# Nanobody variants against an AraC-type arabinose-binding domain

The target was a bacterial protein containing an AraC-type arabinose-binding/dimerisation domain. The site spanned a helical stretch, the neighbouring strands and a loop.

Target sequence: MLVELGKYKNLSEKDISEILMKEGFKRVYVWEDYPGSYYPEHSHEFYSAHIVLEGEIKIKTSEGEFVFRKGDRFDVEKGEIHSAKIGPKGCRYIVGEK

Starting nanobody sequence: QVQLVETGGGLVQPGGSLKLSCAASGSLSDFLQVGWYRQAPGKQRELVATMNNVGVIYSEDSVKGRFTISRDNAKNTVYLQMNSLKPEDTAVYYCNAFRRRAPYGDYWGQGTQVTVSS

Co-folded model of the target and the binder:
Amino acid sequence: MLVELGKYKNLSEKDISEILMKEGFKRVYVWEDYPGSYYPEHSHEFYSAHIVLEGEIKIKTSEGEFVFRKGDRFDVEKGEIHSAKIGPKGCRYIVGEK
Amino acid sequence: QVQLVETGGGLVQPGGSLKLSCAASGSLSDFLQVGWYRQAPGKQRELVATMNNVGVIYSEDSVKGRFTISRDNAKNTVYLQMNSLKPEDTAVYYCNAFRRRAPYGDYWGQGTQVTVSS
């Protein structure tokens, strides 16, 4: 799992969307999850990038547990098993899929 | 259930212009991304332009500066303005919309033919 902390803190959601599009992500959008939402262990058939805009999200992988907040990025590899827990104020983030 | 219908295709001379429309039977505000794809005979469908749910536009290099995607949420319609058309732009053009909630996935129109020739 690729991790970049704080790199996007001072960028607008439009700037971040453009960065992901230039990186070759075919699908880029803003998503928001409700407070306390939980996603059990799963994986995806695609590579995905996530940049947190507001709130927080905890990700568990075989490499450990990580909490991400505004400006943080985490990428999930094709087939990478992970679970997610959304923080008490929800989480709004940009998703790139390729 | 959302249906997408493209109109505005046709025959045009090189250097000409066309404006494609994609009417949705449901609300476009529910979609995370809208876009236009095209498929020429014997080729794979290729991305032309997209607009995401915060208004950011992507256009392929081959059409950048010539084609402009836009949308009118009040009319539930996506547009593609095509200027300075070239024979290489000849293809069937497909409207696409994506949502992440049920009904989940991509929605496609049936396509509209654009032919650019003398």

Numbering runs sequentially along each chain and follows no antibody scheme. The target's helix presented Glu13, Lys14, Ser17, Glu18 and Met21. Its strands contributed Lys26 through Trp31, Tyr93, Val95 and Glu97, and its loop contributed Phe46. All structures, and every gain, loss or tie described here, were computed rather than measured.

## 1. Binder positions 32 and 57

This variant had isoleucine in place of Leu32, a CDR1 residue resting against target Tyr29 and Trp31, and valine in place of Ile57, which grazed target Met21 from CDR2. The changes were predicted to make it bind far worse than the starting design. No reliable pose emerged. Isoleucine branches closer to the backbone than leucine and may have fitted the aromatic pair poorly, although neither change was tested alone.

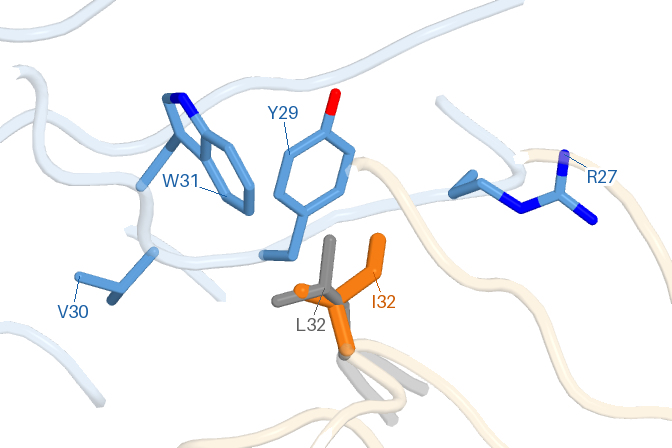
Isoleucine in place of Leu32 near target Tyr29 and Trp31, with the old side chain gray, the new one orange and target residues blue. Dashes in these pictures mark polar contacts in a single prediction; a bond that most other predictions lack is treated as absent in the text.

## 2. Binder positions 53, 98 and 100

The changes were leucine in place of Asn53 in CDR2 and, in CDR3, histidine in place of Phe98 and proline in place of Arg100. Asn53 had hydrogen-bonded to the target's Val30 backbone, and Phe98 had lain against target Arg27 and Tyr29. Arg100 had contacted target Tyr29 and Trp31, hydrogen-bonding to the former. Predicted affinity sank far below that of the starting design. The complex could not be modelled with confidence, plausibly because the side chains at 53 and 100 could no longer donate hydrogen bonds and proline constrained CDR3.

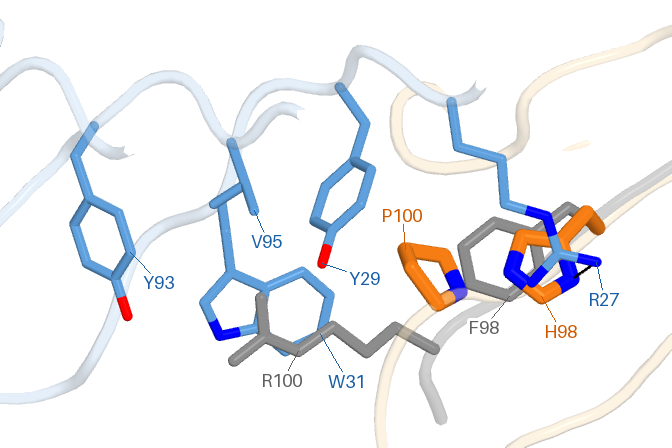
Proline in place of Arg100 and histidine in place of Phe98, near target Arg27, Tyr29 and Trp31.

## 3. Binder positions 33 and 58

CDR1 received valine in place of Gln33, which had hydrogen-bonded to the target backbone at Lys26 and Val28. CDR2 received aspartate in place of Tyr58, which had leaned on target Met21. Following these changes, predicted binding was enhanced, and the variant became the best design so far. Val33 packed against target Tyr29, while Asp58 kept the methionine contact. Nonpolar contact with the ring may have compensated for the lost hydrogen bonds, but either change could have produced the gain.

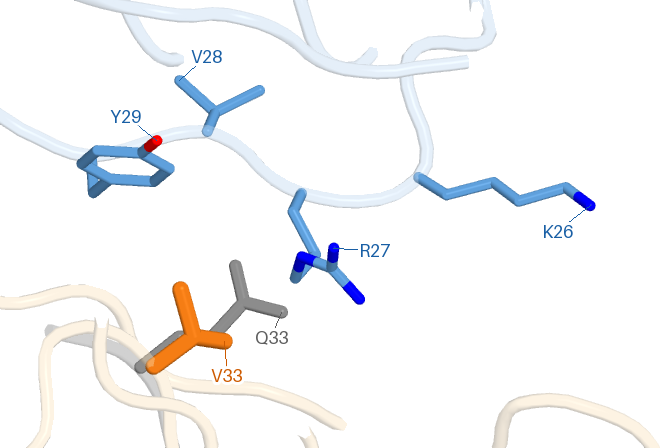
Valine in place of Gln33, beside target Lys26, Arg27, Val28 and Tyr29.

## 4. Binder positions 54, 98 and 100

Tryptophan in place of Val54, which had touched target Glu13 and Val30, was combined with glutamine in place of Phe98 and tyrosine in place of Arg100, both beside target Tyr29. Carrying these changes, the binder was expected to bind worse than the best design so far. The pose shifted: Trp54 spread across the target's helix and strands, and binder Gln98, Tyr37 and Asn96 hydrogen-bonded to target Arg27. However, Tyr100 only brushed target Trp31, and binder Asn53 lost its bond to the target backbone. The bulky indole may have displaced CDR2.

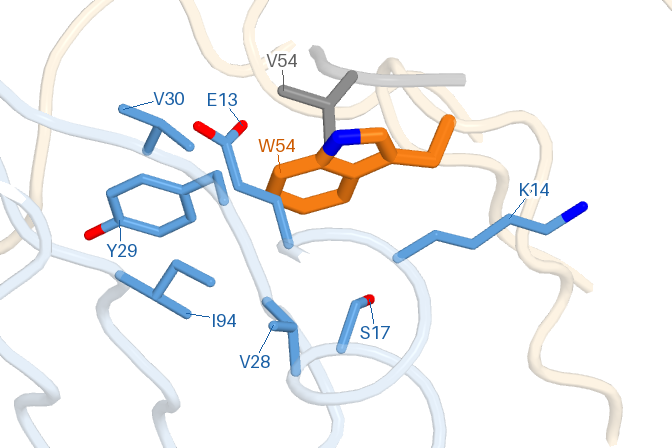
Tryptophan in place of Val54, among target Glu13, Lys14, Ser17 and Val30.

## 5. Binder positions 57 and 99

This variant had threonine in place of Ile57, at the fringe of target Met21, and aspartate in place of Arg99, a CDR3 residue without a stable target contact. The changes were predicted to make it bind better, and both were carried forward. Thr57 still only grazed the methionine and Asp99 found no lasting partner, so the contacts did not explain the gain.

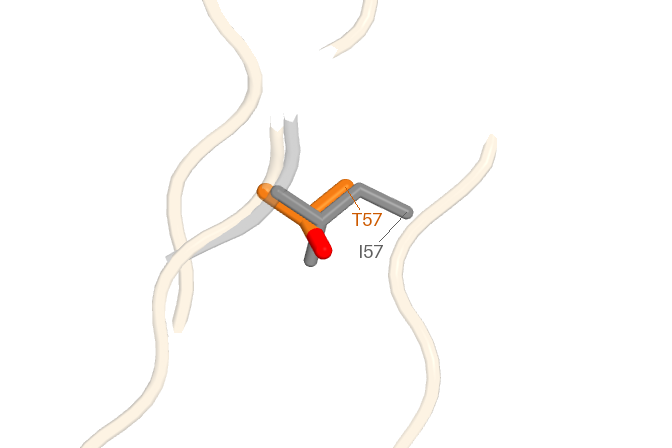
Threonine in place of Ile57, with no target residue near enough to be drawn.

## 6. Binder positions 54 and 101

The changes were isoleucine in place of Val54, next to target Glu13 and Val30, and lysine in place of Arg101, which had rested on target Trp31. Predicted affinity stayed about level with that of the best design so far, and neither change was retained. Ile54 additionally reached target Lys14, while Lys101 lost the tryptophan contact. Both conservative changes may have been tolerated, or their effects may have cancelled.

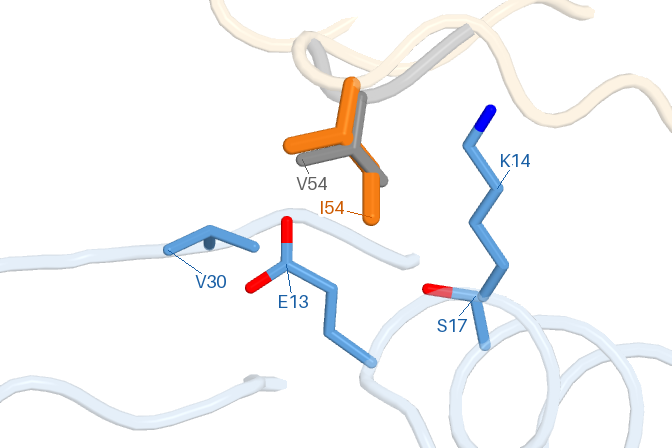
Isoleucine in place of Val54, near target Glu13, Lys14, Ser17 and Val30.

## 7. Binder positions 53, 57 and 106

Glycine in place of Asn53, the partner of the target's Val30 backbone, accompanied valine in place of the peripheral Thr57 and glycine in place of Asp106. That CDR3 aspartate had formed a salt bridge with target Arg27. Following these changes, predicted binding was greatly reduced. Neither glycine held a target contact, while Val57 remained peripheral. Binder Val54 also left target Val30, and binder Arg100 lost its hydrogen bond. Removing two polar anchors probably loosened both loops.

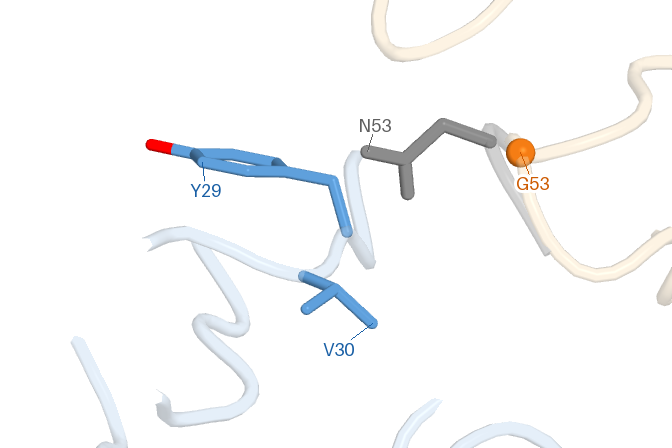
Glycine in place of Asn53, beside target Tyr29 and Val30.

## 8. Binder positions 100 and 106

The variant had methionine in place of Arg100, which had engaged target Tyr29 and Trp31, and glutamine in place of Asp106, the partner of target Arg27. Carrying this pair, the binder was expected to bind much worse than the best design so far. Met100 still lay against both rings but made no hydrogen bond, and uncharged Gln106 lost contact with the arginine. Nonpolar packing apparently could not replace these polar interactions.

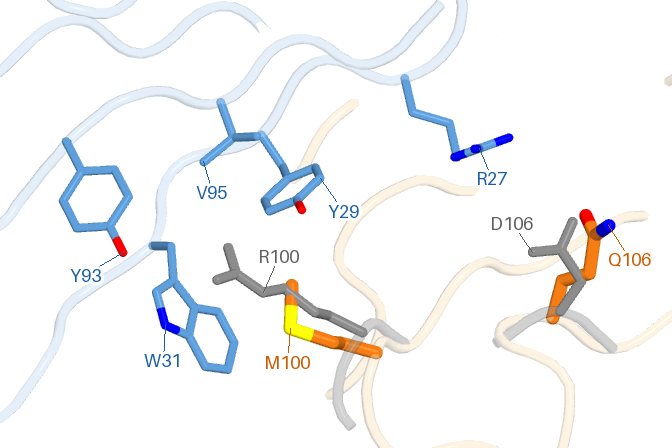
Methionine in place of Arg100 and glutamine in place of Asp106, near target Arg27, Tyr29 and Trp31.

## 9. Binder positions 32 and 53

Valine in place of Leu32, beside target Tyr29 and Trp31, was paired with leucine in place of Asn53, which had bonded to the target's Val30 backbone. The changes were predicted to make the nanobody bind far worse. Val32 kept both aromatic contacts, but Leu53 held none, and binder Asn52 and Val54 lost packing against the target. This suggested that the asparagine's amide helped seat CDR2, although the shorter Val32 may also have contributed.

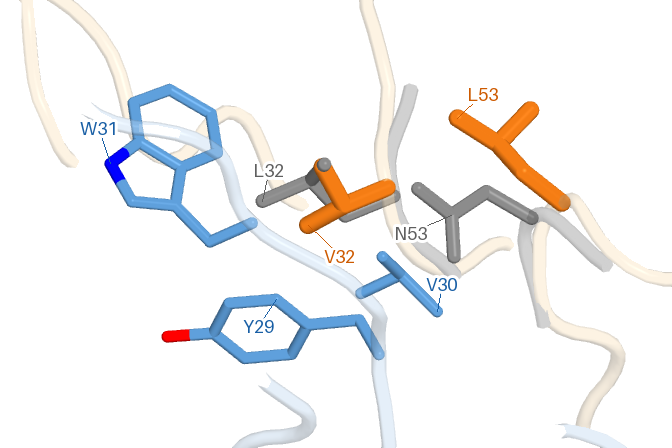
Valine in place of Leu32 and leucine in place of Asn53, near target Tyr29, Val30 and Trp31.

## 10. Binder positions 56 and 98

The changes were threonine in place of Val56, which had nestled against target Lys14, Ser17 and Met21, and serine in place of Phe98, which had covered target Arg27 and Tyr29. Predicted affinity fell far below that of the best design so far. Thr56 traded Lys14 for Glu18 on the target helix, and Ser98 hydrogen-bonded to target Arg27. Binder Arg100 left target Tyr29, and binder Arg101 left target Trp31, suggesting that the phenyl ring had supported CDR3.

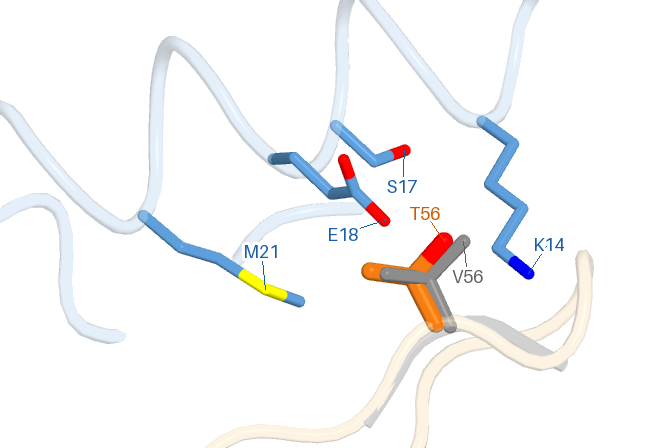
Threonine in place of Val56, against target Lys14, Ser17, Glu18 and Met21.

## 11. Binder positions 33, 100 and 101

This variant had threonine in place of Val33, methionine in place of Arg100 and glutamate in place of Arg101. Together, the old residues had covered target Tyr29 and Trp31. Following these changes, predicted binding was reduced. Thr33 and Met100 preserved their packing, and binder Val56 gained target Glu18, but the hydrogen bond to Tyr29 disappeared and Glu101 had no stable partner. The aromatic patch may have preferred arginines, whose positive charges can interact favourably with rings.

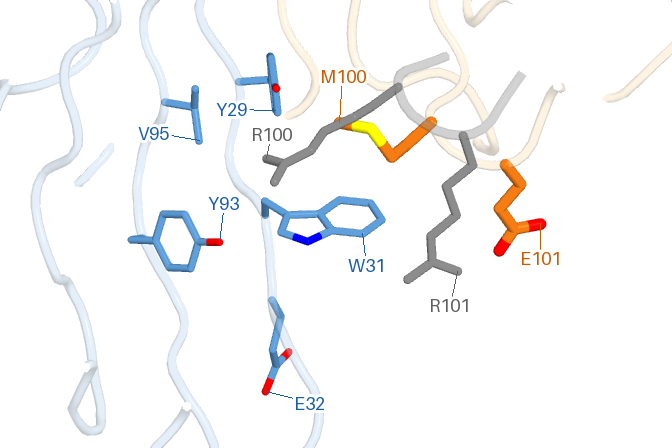
Methionine in place of Arg100 and glutamate in place of Arg101, near target Tyr29, Trp31 and Glu32.

## 12. Binder positions 32 and 54

Arginine in place of Leu32, on target Tyr29 and Trp31, came with isoleucine in place of Val54, on target Glu13 and Val30. Carrying these changes, the binder was expected to bind worse than the best design so far. Both new residues kept those contacts, but binder Arg100 moved off the two rings towards target Phe46 and the similarly charged Arg27. Since Ile54 had appeared in the neutral variant 6, crowding or repulsion from Arg32 was the likelier cause.

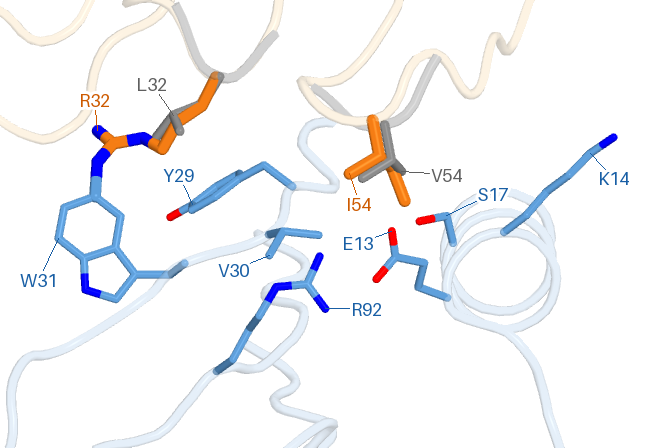
Isoleucine in place of Val54 and arginine in place of Leu32, near target Glu13, Tyr29, Val30 and Trp31.

## 13. Binder positions 100 and 106

Glutamine in place of Arg100, the partner of target Tyr29 and Trp31, was combined with serine in place of Asp106, which had paired with target Arg27. The changes were predicted to make the nanobody bind worse. Both new side chains only skimmed those partners. Polarity alone seemed insufficient without the original reach and charge.

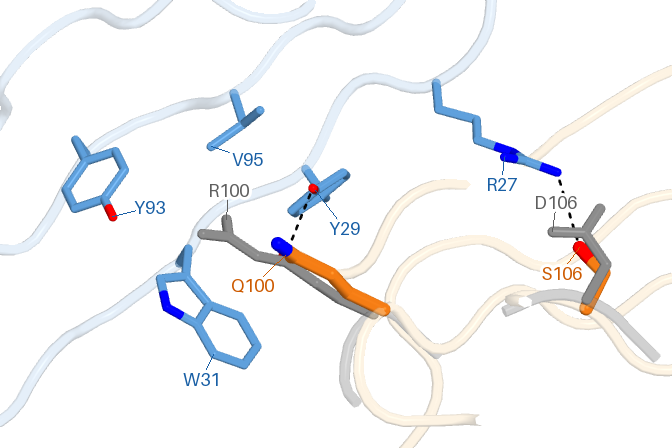
Glutamine in place of Arg100 and serine in place of Asp106, near target Arg27, Tyr29 and Trp31.

## 14. Binder positions 55, 104 and 105

CDR2 received aspartate in place of Gly55, and CDR3 received arginine in place of Tyr104 and histidine in place of Gly105. None of the old residues had a persistent target contact. Predicted affinity rose above that of the best design so far, and all three changes were carried forward. Arg104 formed a salt bridge with target Glu97 and lay against target Phe46, although it also approached the positive target Arg27. Binder Asn53 gained packing with target Val30. Asp55 and His105 held no contacts, making Arg104 a plausible but unproven source of the gain.

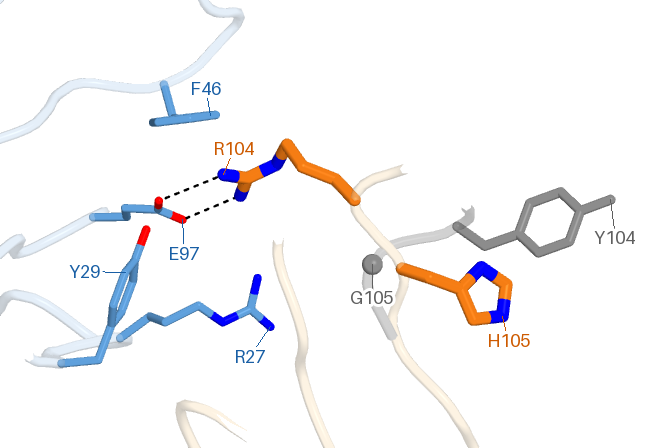
Arginine in place of Tyr104 and histidine in place of Gly105 near target Arg27, Phe46 and Glu97, with the old binder superimposed on the new pose.

## 15. Binder positions 52 and 56

The variant had phenylalanine in place of Asn52 and isoleucine in place of Val56, a residue set against the target helix. Asn52 had hydrogen-bonded to target Ser17 and the Val28 backbone while touching Met21. Following these changes, predicted binding was sharply reduced. No dependable pose was found. Phenylalanine could make neither hydrogen bond, and the larger side chains may have overfilled the space between helix and strand.

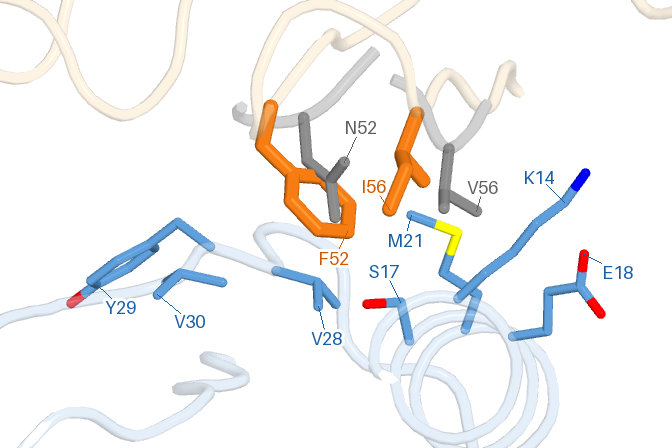
Phenylalanine in place of Asn52 and isoleucine in place of Val56, near target Ser17, Met21 and Val28.

## 16. Binder positions 101 and 106

The changes were glycine in place of Arg101, on target Trp31, and threonine in place of Asp106, opposite target Arg27. Carrying them, the binder was expected to bind worse than the best design so far. Neither new residue held a contact, binder Arg100 lost its hydrogen bond, and binder Arg104 left target Phe46. The Arg101 contact had also vanished in variant 6 without net cost, so the broken salt bridge or a more flexible loop seemed likelier explanations.

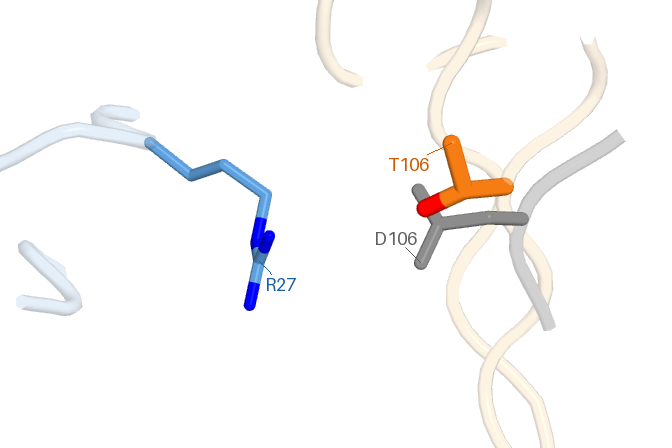
Threonine in place of Asp106, beside target Arg27.

## 17. Binder positions 32, 98 and 100

This variant had arginine in place of Leu32, glutamine in place of Phe98 and tyrosine in place of Arg100. All three old residues had touched target Tyr29. The changes were predicted to make it bind far worse. Arg32 kept both aromatic contacts, but Gln98 engaged only target Arg27, with a hydrogen bond, and Tyr100 only target Trp31. CDR3's weakened hold on Tyr29 probably contributed.

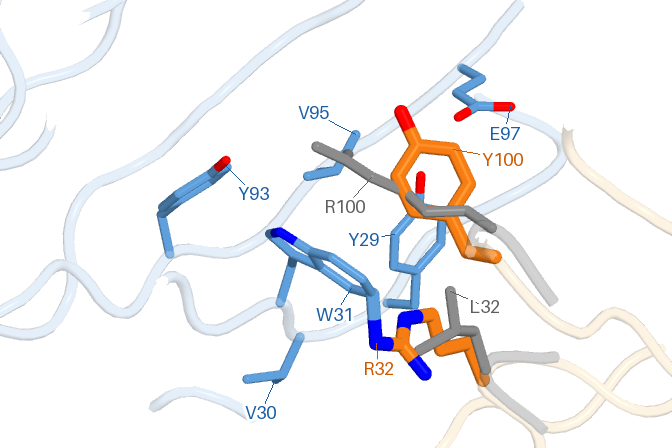
Tyrosine in place of Arg100 and arginine in place of Leu32, near target Tyr29, Val30 and Trp31.

## The best design and the target's preferences

Variant 14 was the best overall, with a confidently modelled interface and far better predicted binding than the starting design. It combined Val33, Asp55, Thr57, Asp58, Asp99, Arg104 and His105.

Final nanobody sequence: QVQLVETGGGLVQPGGSLKLSCAASGSLSDFLVVGWYRQAPGKQRELVATMNNVDVTDSEDSVKGRFTISRDNAKNTVYLQMNSLKPEDTAVYYCNAFDRRAPRHDYWGQGTQVTVSS

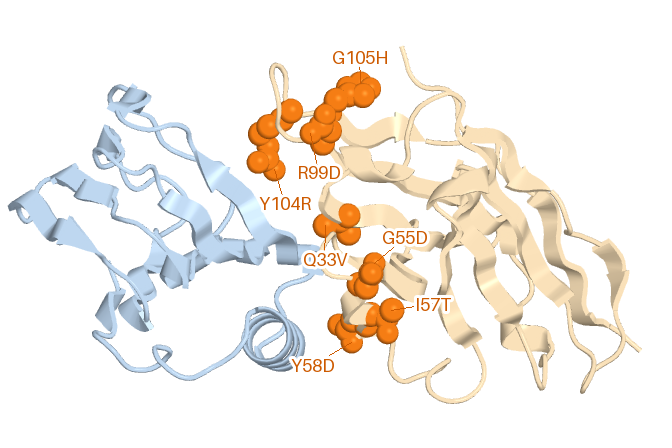
The final complex, with the target pale blue, the binder pale orange and side chains that differ from the start shown as orange spheres.

Because changes always came in groups, individual preferences remained inferences. Around target Tyr29 and Trp31, the predictions favoured nonpolar binder residues Leu32, Val33 and Phe98, together with the long, hydrogen-bonding Arg100. In CDR2, they favoured the small amides of Asn52 and Asn53 for bonding to the target backbone, with compact aliphatic residues at 54 and 56 against the helix. They also favoured complementary charges: binder Asp106 opposite target Arg27, and binder Arg104 opposite target Glu97.

The predictions disfavoured variants with aromatic bulk at binder positions 52 or 54, an added positive charge at 32, or small polar residues at 98. Above all, they favoured keeping binder Leu32, Asn53, Phe98, Arg100 and Asp106, since every variant that replaced any of them was computed to bind worse.